Biochemist: The target is a MoaD/ThiS family protein from an Anaerolineae bacterium: MAETDSITIRVRLGAGLVPKAGNPRLTVTLDADATVADLVSYLREQEPTLAHKLTVAIPMVAGQHAALSQLLQSGQEVALLMPVAGG

The starting binder is a nanobody of 122 residues: QVQLAESGGGLVQAGGSLRLSCAASGRTDRLYTMGWFRQAPGKERDFVAGIDLDDGSTYYADSVKGRFTITRDNYKNTLYLQMDSLKPEDTAVYYCKGSWFSSVIAGFESVWGQGTLVTVSS

Folding the sequences together gives this model.
Amino acid sequence: MAETDSITIRVRLGAGLVPKAGNPRLTVTLDADATVADLVSYLREQEPTLAHKLTVAIPMVAGQHAALSQLLQSGQEVALLMPVAGG
Amino acid sequence: QVQLAESGGGLVQAGGSLRLSCAASGRTDRLYTMGWFRQAPGKERDFVAGIDLDDGSTYYADSVKGRFTITRDNYKNTLYLQMDSLKPEDTAVYYCKGSWFSSVIAGFESVWGQGTLVTVSS
């Protein structure tokens, strides 16, 4: 039985979120039962100026679009990509 | 190092206007957002308005939408907050914030100004 209730998630912020920073990578600690939605909420709280972009960003895990309800596992990488303005 | 200095606070009657300024100096080229936050006595610091320094997009808290306008000087390094139709509940110390990504901590890093007091009397 684990004594800690947390997981560590690597987050990659894709183009359009922080273009000047060159797709920065973050390390985020969340509760062990955290979902993709919980990760996005945490990031919105950390940087409210980016909250609208974070709300519309597409979360990707292992190259696949992840549902907001999807549970996260420690050590996973989540990429947050801005939707392309397709015209 | 980035330094921020706010000015423009003061006492104003409800319905009045104030314009806050935030002068940024130092390594300002690293900033990707700037914004205004406010803290009323006994309250947490709340987001007011922000600007994405790359694409110029602006964002506002619901409580100030339509009344406050954030702008940036064309010669840059100065952020403004135009506050119109002020209400007593807007009374707070207003802080300027600048943010960047830090590869050292793998996270968001920010700097705050010292704050400027806005008091709105009824």
């Amino acid at each position: 039985m684990a004594e800690t209730d947390s997981i560590t998630i690597r987050v990659r912020l894709g183009a359009g979120l922080v273009p000047k920073a060159g797709n920065p990578r973050l390390t985020v600690t969340l509760d062990a039962d955290a979902t993709v939605a919980d990760l996005v909420s945490y990031l919105r709280e950390q940087e409210p100026t980016l909250a609208h972009k974070l709300t519309v960003a597409i979360p990707m895990v292992a190259g696949q679009h992840a549902a907001l309800s999807q549970l996260l596992q420690s050590g996973q990488e989540v990429a947050l990509l801005m939707p392309v303005a397709g015209g | 190092q980035v330094q921020l200095a706010e000015s423009g606070g003061g006492l104003v009657q409800a319905g009045g206007s104030l314009r806050l300024s935030c002068a940024a100096s130092g390594r300002t080229d690293r900033l990707y957002t700037m914004g205004w936050f406010r803290q009323a006595p006994g309250k947490e610091r709340d987001f007011v308005a922000g600007i994405d320094l790359d694409d110029g997009s602006t964002y506002y808290a619901d409580s100030v939408k339509g009344r406050f306008t954030i702008t940036r000087d064309n010669y840059k390094n100065t952020l403004y907050l135009q506050m119109d139709s002020l209400k007593p509940e807007d009374t707070a110390v207003y802080y300027c914030k600048g943010s960047w990504f830090s590869s050292v901590i793998a996270g968001f890093e920010s700097v705050w100004g010292q704050g400027t007091l806005v008091t709105v009397s009824s």

Where do they meet?

Structural biologist: Mainly at two stretches of the target, Val18 to Thr27 and Gln46 to Lys53, plus Leu13. Numbering is sequential along each chain, not an antibody scheme. Every structure and binding effect here is computed, not measured.

Biochemist: The starting design is the current lead. In its CDR3, Lys97 forms a salt bridge with target Glu47. Does K97N favour binding or disfavour it?

Structural biologist: The prediction strongly disfavours it, and gives no reliable pose. Asparagine is shorter and neutral, so losing the charge pair may contribute.

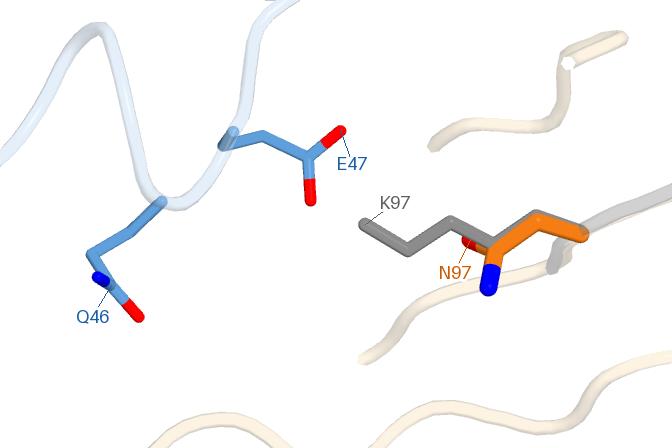
K97N overlaid on the earlier pose near Gln46 and Glu47, with the old side chain gray, the new one orange and target residues blue. In every panel, a dashed line is a polar contact in that particular model; only those that persist from model to model count as bonds in the text.

Biochemist: Binder Ser99 hydrogen-bonds to the same Glu47. Does S99R make the association less stable?

Structural biologist: Yes, it is predicted to be less stable, and the pose is uncertain. Arginine complements the charge but is probably too large for this spot.

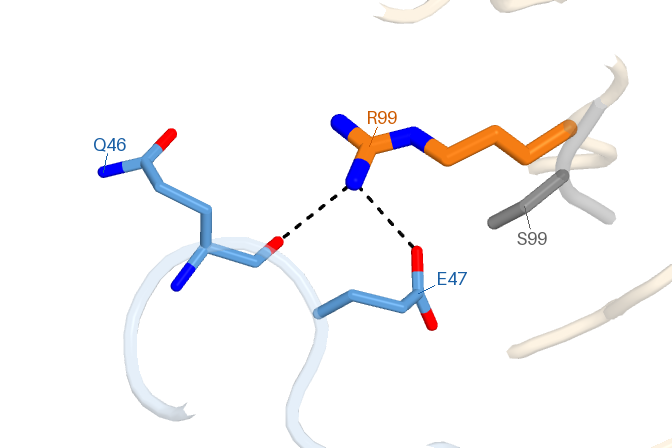
S99R near target Gln46 and Glu47.

Biochemist: Binder Tyr59 rests against target Thr49 and His52, Lys97 pairs with Glu47, and Ala106 touches Leu26 and makes a backbone hydrogen bond with Thr27. What is the expected effect of Y59W+K97H+A106K?

Structural biologist: It is expected to diminish binding. There is no trustworthy pose, and the swaps can't be separated.

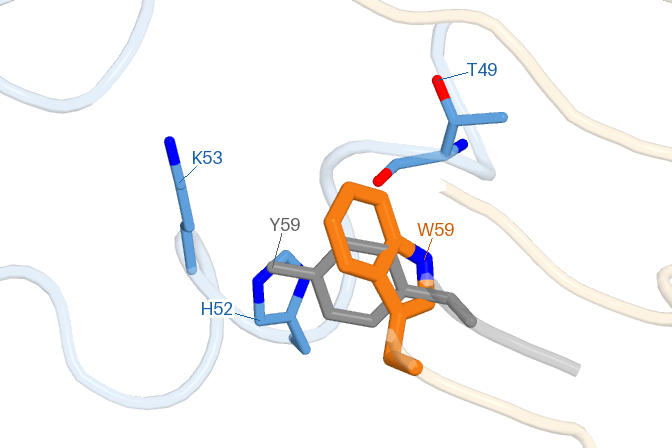
Y59W near target Thr49, His52 and Lys53.

Biochemist: Binder Asp55 pairs with target Lys53, Ser99 bonds to Glu47, and Phe108 contacts Leu13, Leu26, Gln46 and Glu47. True or false: D55G+S99D+F108M changes binding very little.

Structural biologist: False; predicted binding deteriorates sharply, with no settled pose. Losing a salt bridge, putting an acid beside Glu47 and removing an aromatic ring could each cost something.

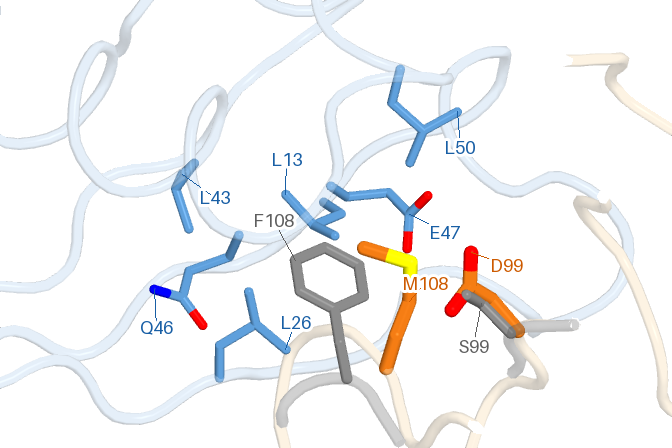
F108M and S99D overlaid on the earlier pose near target Leu13, Leu26, Glu47 and Leu50.

Biochemist: Binder Asp54 lies against target Pro19 and Lys20, Phe101 against Pro24, Arg25 and Leu26, and Ala106 beside Leu26 and Thr27. Does D54W+F101Y+A106T hurt or help?

Structural biologist: It hurts in the prediction. All three add bulk, but without a dependable pose I can't confirm crowding.

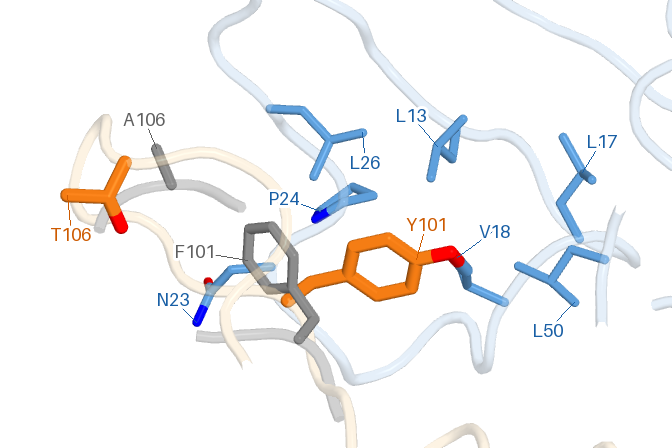
F101Y and A106T near target Leu13, Pro24 and Leu26.

Biochemist: Binder Ile51 grazes target Thr49, Asp52 pairs with Lys53, and Phe108 lies on Leu13, Leu26, Gln46 and Glu47. Is I51P+D52N+F108Y favourable?

Structural biologist: It is computed to be very unfavourable, and no clear pose emerges. Proline may distort CDR2, asparagine can't form the salt bridge, and tyrosine brings a hydroxyl toward leucines. Any of these could matter.

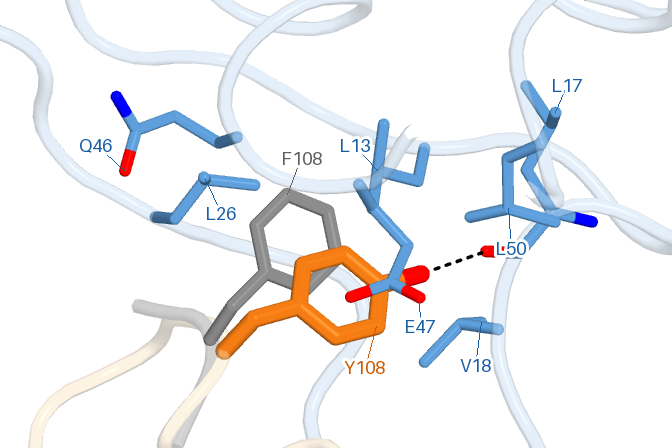
F108Y near target Leu13, Leu26, Glu47 and Leu50.

Biochemist: Back to binder Tyr59, against target Thr49 and His52. Does Y59K weaken the association?

Structural biologist: No, the modelled association becomes more stable, making this the current lead. Lys59 only brushes target Pro48 and Thr49, and binder Phe37 loses its contact with Pro48. The contacts don't explain the gain.

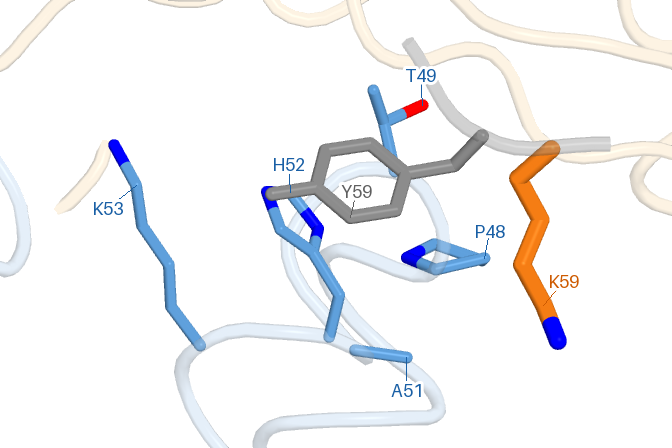
Y59K near target Pro48, Thr49 and His52.

Biochemist: In CDR1, Tyr32 sits against target Val18, Glu47 and Leu50. What should Y32E do?

Structural biologist: It is expected to enhance binding greatly, and it joins Y59K in the current lead. Glu32 touches target Val18 and Lys20 and hydrogen-bonds to the backbone of Lys20 and Ala21. Binder Phe108 gains Val18 but loses Leu26, and Phe101 loses Arg25. A carboxylate is a good acceptor for backbone NH groups, which probably anchors CDR1 to this short helix.

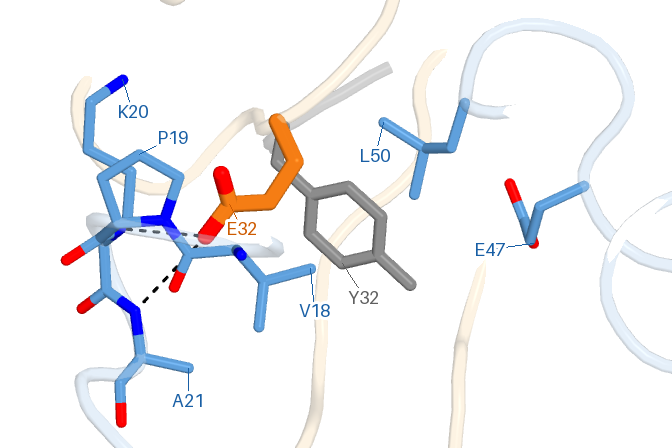
Y32E near target Val18, Lys20 and Ala21.

Biochemist: Binder Arg30 skims target Lys20, Ser57 touches His52, and Ser103 has no consistent partner. True or false: R30F+S57E+S103R makes little difference.

Structural biologist: False; predicted binding improves, and all three enter the current lead. Their contacts are much as before, while binder Asp29 loses a backbone hydrogen bond to Lys20. That offers no clear explanation, and no single swap can take the credit.

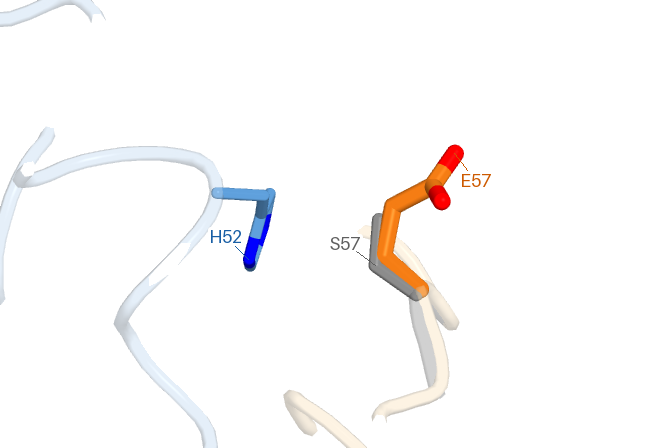
S57E beside target His52.

Biochemist: Binder Phe108 now nestles among target Leu13, Val18, Glu47 and Leu50. Does F108R hurt or help?

Structural biologist: It is predicted to hurt badly. Arg108 forms a salt bridge with Glu47 but gives up the hydrophobic contacts, and binder Glu32 loses its bonds to Lys20 and Ala21. Binder Asp29 regains Lys20 and Phe101 regains Arg25, evidently without compensating. A charge pair seems a poor trade for covering this greasy patch.

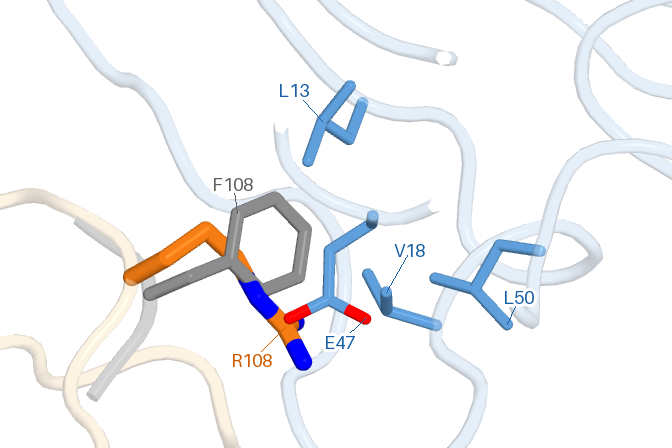
F108R near target Leu13, Val18, Glu47 and Leu50.

Biochemist: In the current lead, Lys97 makes only glancing contact with target Gln46 and Glu47. Does K97P favour binding?

Structural biologist: It strongly disfavours it in the prediction, leaving no reliable pose. With so little contact to lose, I suspect proline disrupts the strand entering CDR3. Lys97 may support the loop as well as supply a charge.

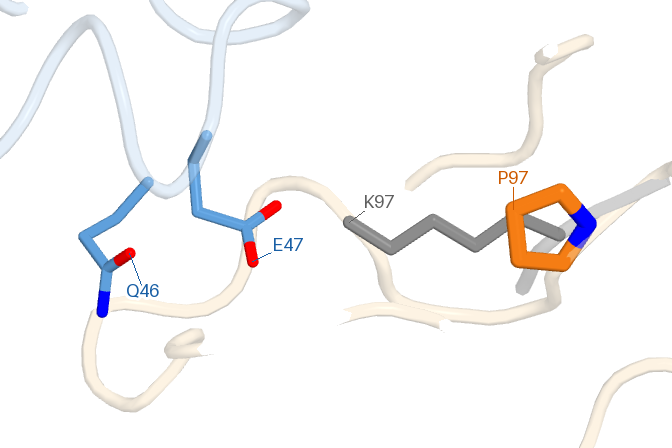
K97P overlaid on the earlier pose near target Gln46 and Glu47.

Biochemist: Binder Leu31 makes a backbone hydrogen bond to target Lys20. Asp52 touches and hydrogen-bonds to His52 and pairs with Lys53, while Ala106 grazes Arg25 to Thr27. Is the complex less stable with L31S+D52L+A106V?

Structural biologist: Yes, it is computed to be far less stable, with an uncertain pose. Leucine can't replace Asp52's polar bonds, though the other swaps may share the blame.

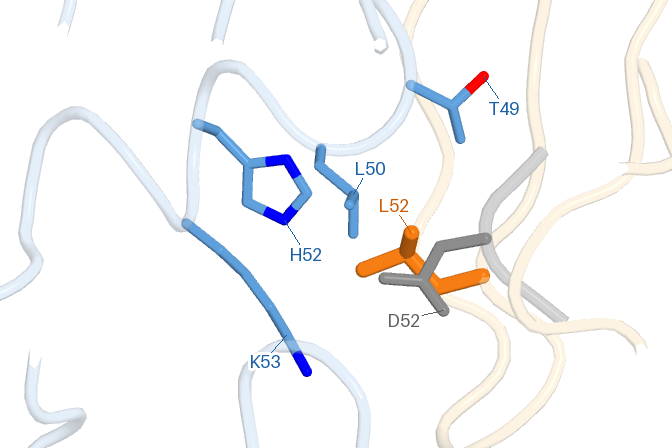
D52L near target His52 and Lys53.

Biochemist: What do you expect of L31M alone, given that backbone bond to target Lys20?

Structural biologist: It is expected to have essentially no effect, so the current lead keeps Leu31. Met31 retains the bond, presumably because a main-chain contact tolerates a similar side chain.

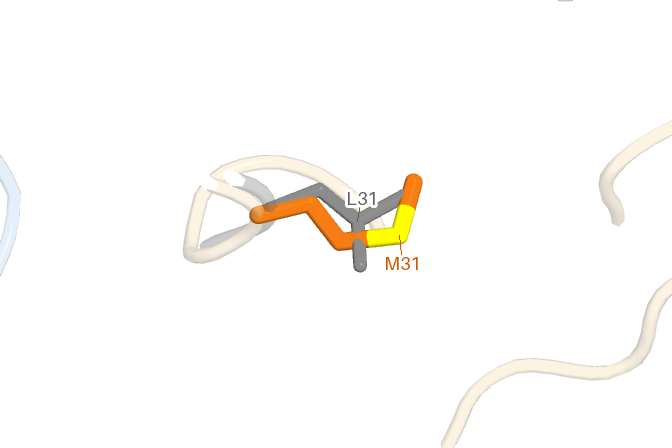
L31M, with no target residue close enough to be drawn.

Biochemist: Binder Glu32 bonds to the target backbone at Lys20 and Ala21, Gly50 skims Thr49, and Ser99 bonds to Glu47. True or false: E32G+G50L+S99I leaves binding much the same.

Structural biologist: False; modelled binding deteriorates greatly, and no pose is convincing. The hydrogen-bonding side chains at 32 and 99 both disappear, and leucine may crowd the space glycine leaves. Their shares are unknown.

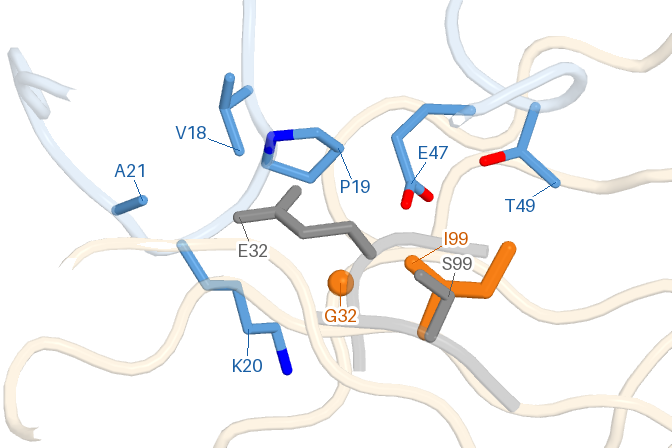
E32G and S99I near target Lys20, Ala21 and Glu47.

Biochemist: Binder Phe30 brushes target Lys20, Leu31 bonds to it through the backbone, and Phe101 covers Leu13, Ala21, Pro24 and Leu26. Does F30G+L31E+F101L help or hurt?

Structural biologist: The prediction says it hurts a great deal. The Lys20 contacts persist, but Leu101 doesn't reach Leu13. Thinner hydrophobic packing is plausible, though the CDR1 swaps could also alter their loop.

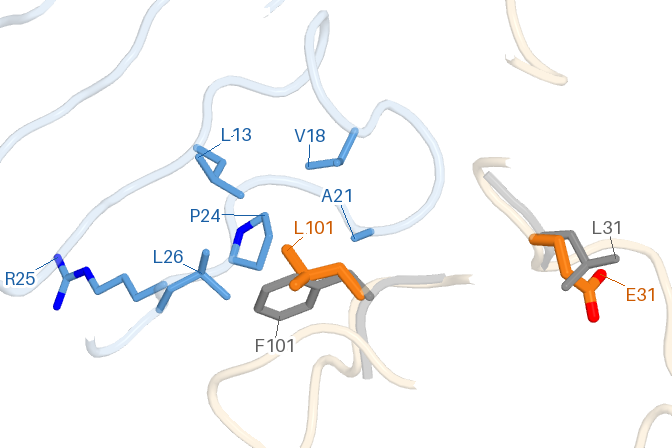
F101L and L31E, with target Leu13, Ala21, Pro24 and Leu26.

Biochemist: Binder Asp29 grazes target Lys20 and Ile51 grazes Thr49, while Phe101 sits on that same patch. Is D29R+I51A+F101Y favoured or disfavoured?

Structural biologist: Heavily disfavoured, as computed. The light contacts at 29 and 51 remain. Tyr101 keeps Ala21 and Pro24, and now touches Arg25 and hydrogen-bonds to its backbone, but leaves Leu13 and Leu26. The hydroxyl may draw the ring off the leucines, although that swap isn't isolated.

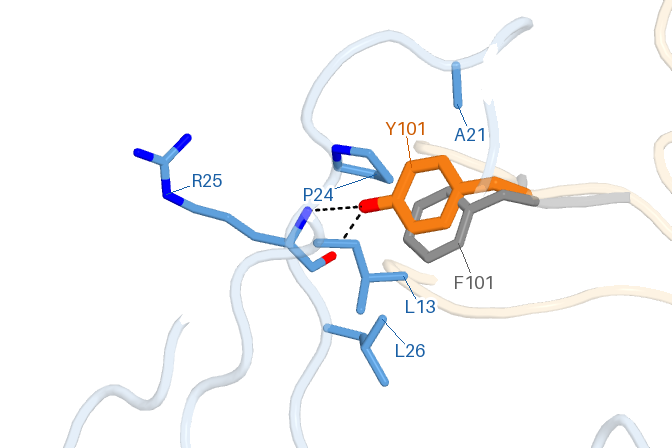
F101Y near target Leu13, Pro24, Arg25 and Leu26.

Biochemist: Does F108Q, replacing the ring against target Leu13, Val18, Glu47 and Leu50, destabilise the association?

Structural biologist: Yes, the predicted association is much less stable, with no dependable pose. Glutamine is neutral yet fails like arginine, suggesting that the hydrophobic ring is what counts.

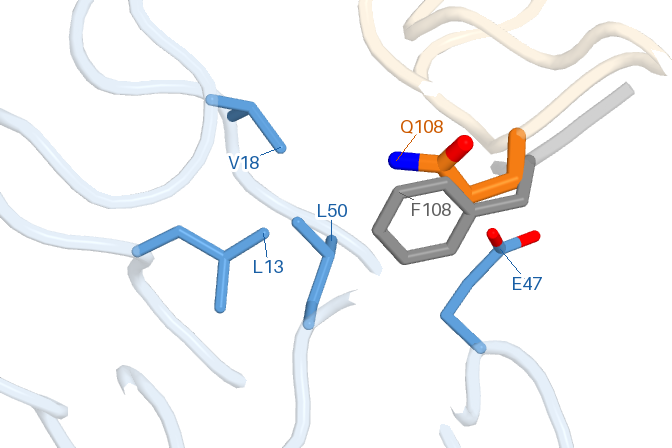
F108Q overlaid on the earlier pose near target Leu13, Val18, Glu47 and Leu50.

Biochemist: Binder Leu31 bonds to target Lys20, Asp54 touches Pro19 and pairs with Lys53, and Phe108 covers the patch around Leu13. What is expected of L31Y+D54W+F108Y?

Structural biologist: It is expected to diminish binding severely, and the pose is unresolved. Tryptophan can't keep the salt bridge, and Tyr108 again appears in a losing variant, but neither is tested alone.

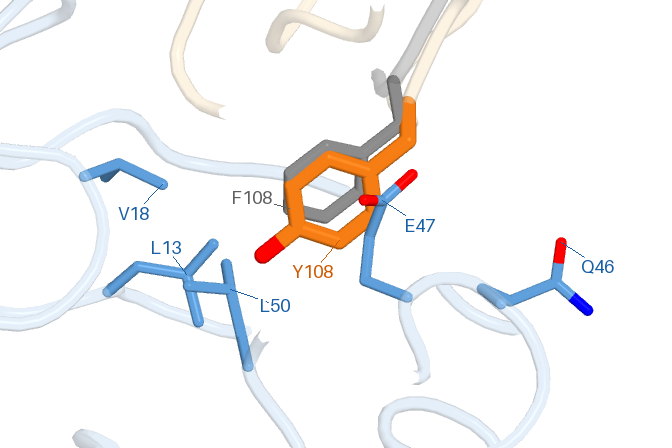
F108Y near target Leu13, Val18, Glu47 and Leu50.

Biochemist: Binder Asp29 skims target Lys20, Glu32 bonds to the Lys20 and Ala21 backbone, and Lys59 brushes Pro48, Thr49 and Ala51. True or false: D29S+E32D+K59Y barely changes binding.

Structural biologist: False; predicted binding deteriorates steeply, with no credible pose. Aspartate may be too short to reach that backbone, but the variant also changes Asp29 and undoes the favourable Y59K.

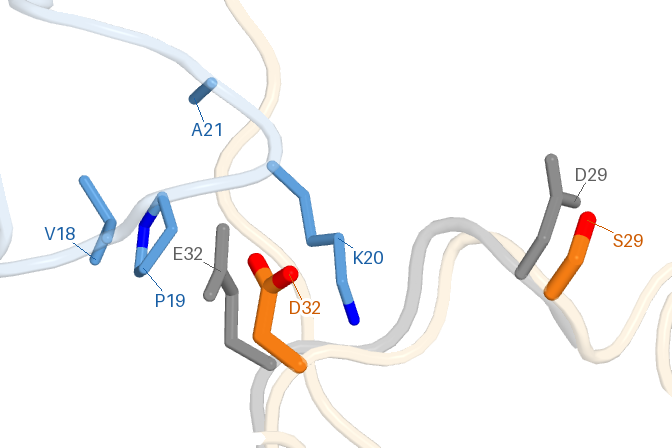
E32D and D29S overlaid on the earlier pose near target Val18, Lys20 and Ala21.

Biochemist: Which design is best overall?

Structural biologist: The one carrying R30F+Y32E+S57E+Y59K+S103R. It is predicted to bind far better than the start, with a confidently modelled interface. Its sequence is: QVQLAESGGGLVQAGGSLRLSCAASGRTDFLETMGWFRQAPGKERDFVAGIDLDDGETKYADSVKGRFTITRDNYKNTLYLQMDSLKPEDTAVYYCKGSWFSRVIAGFESVWGQGTLVTVSS

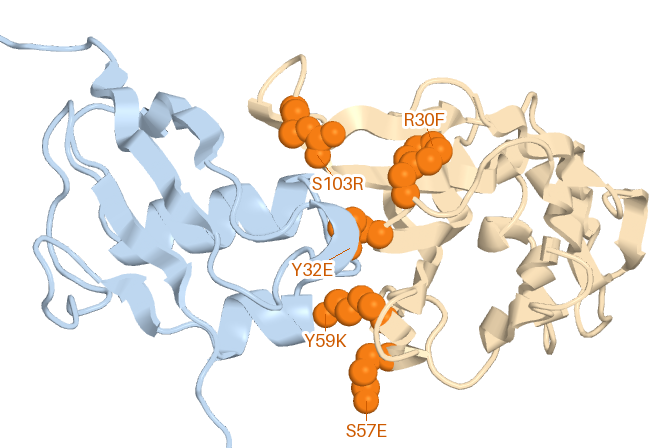
The final complex, with the target pale blue, the binder pale orange and side chains that differ from the start as orange spheres.

Biochemist: So what does this target want from a binder?

Structural biologist: The predictions favour glutamate at binder position 32, bonding to the target backbone at Lys20 and Ala21, and phenylalanine at 108, covering Leu13, Val18 and Leu50. They favour a small polar residue at 99 facing Glu47, and lysine at 97 and 59, though the contacts at 59 don't say why. Position 31 accepts leucine or methionine.

The best design also has Phe101 on target Leu13, Ala21, Pro24 and Leu26, and acidic residues at 52, 54, 55 and 57 around His52 and Lys53. Those are tested only in combinations, so the case for each is weaker. Binder Thr33 and Phe47, never varied, cover target Pro48 to Leu50.

The predictions argue against polar or charged side chains at 108, arginine at 99, and asparagine or proline at 97. They also caution against trading hydrophobic packing for a new salt bridge or hydrogen bond.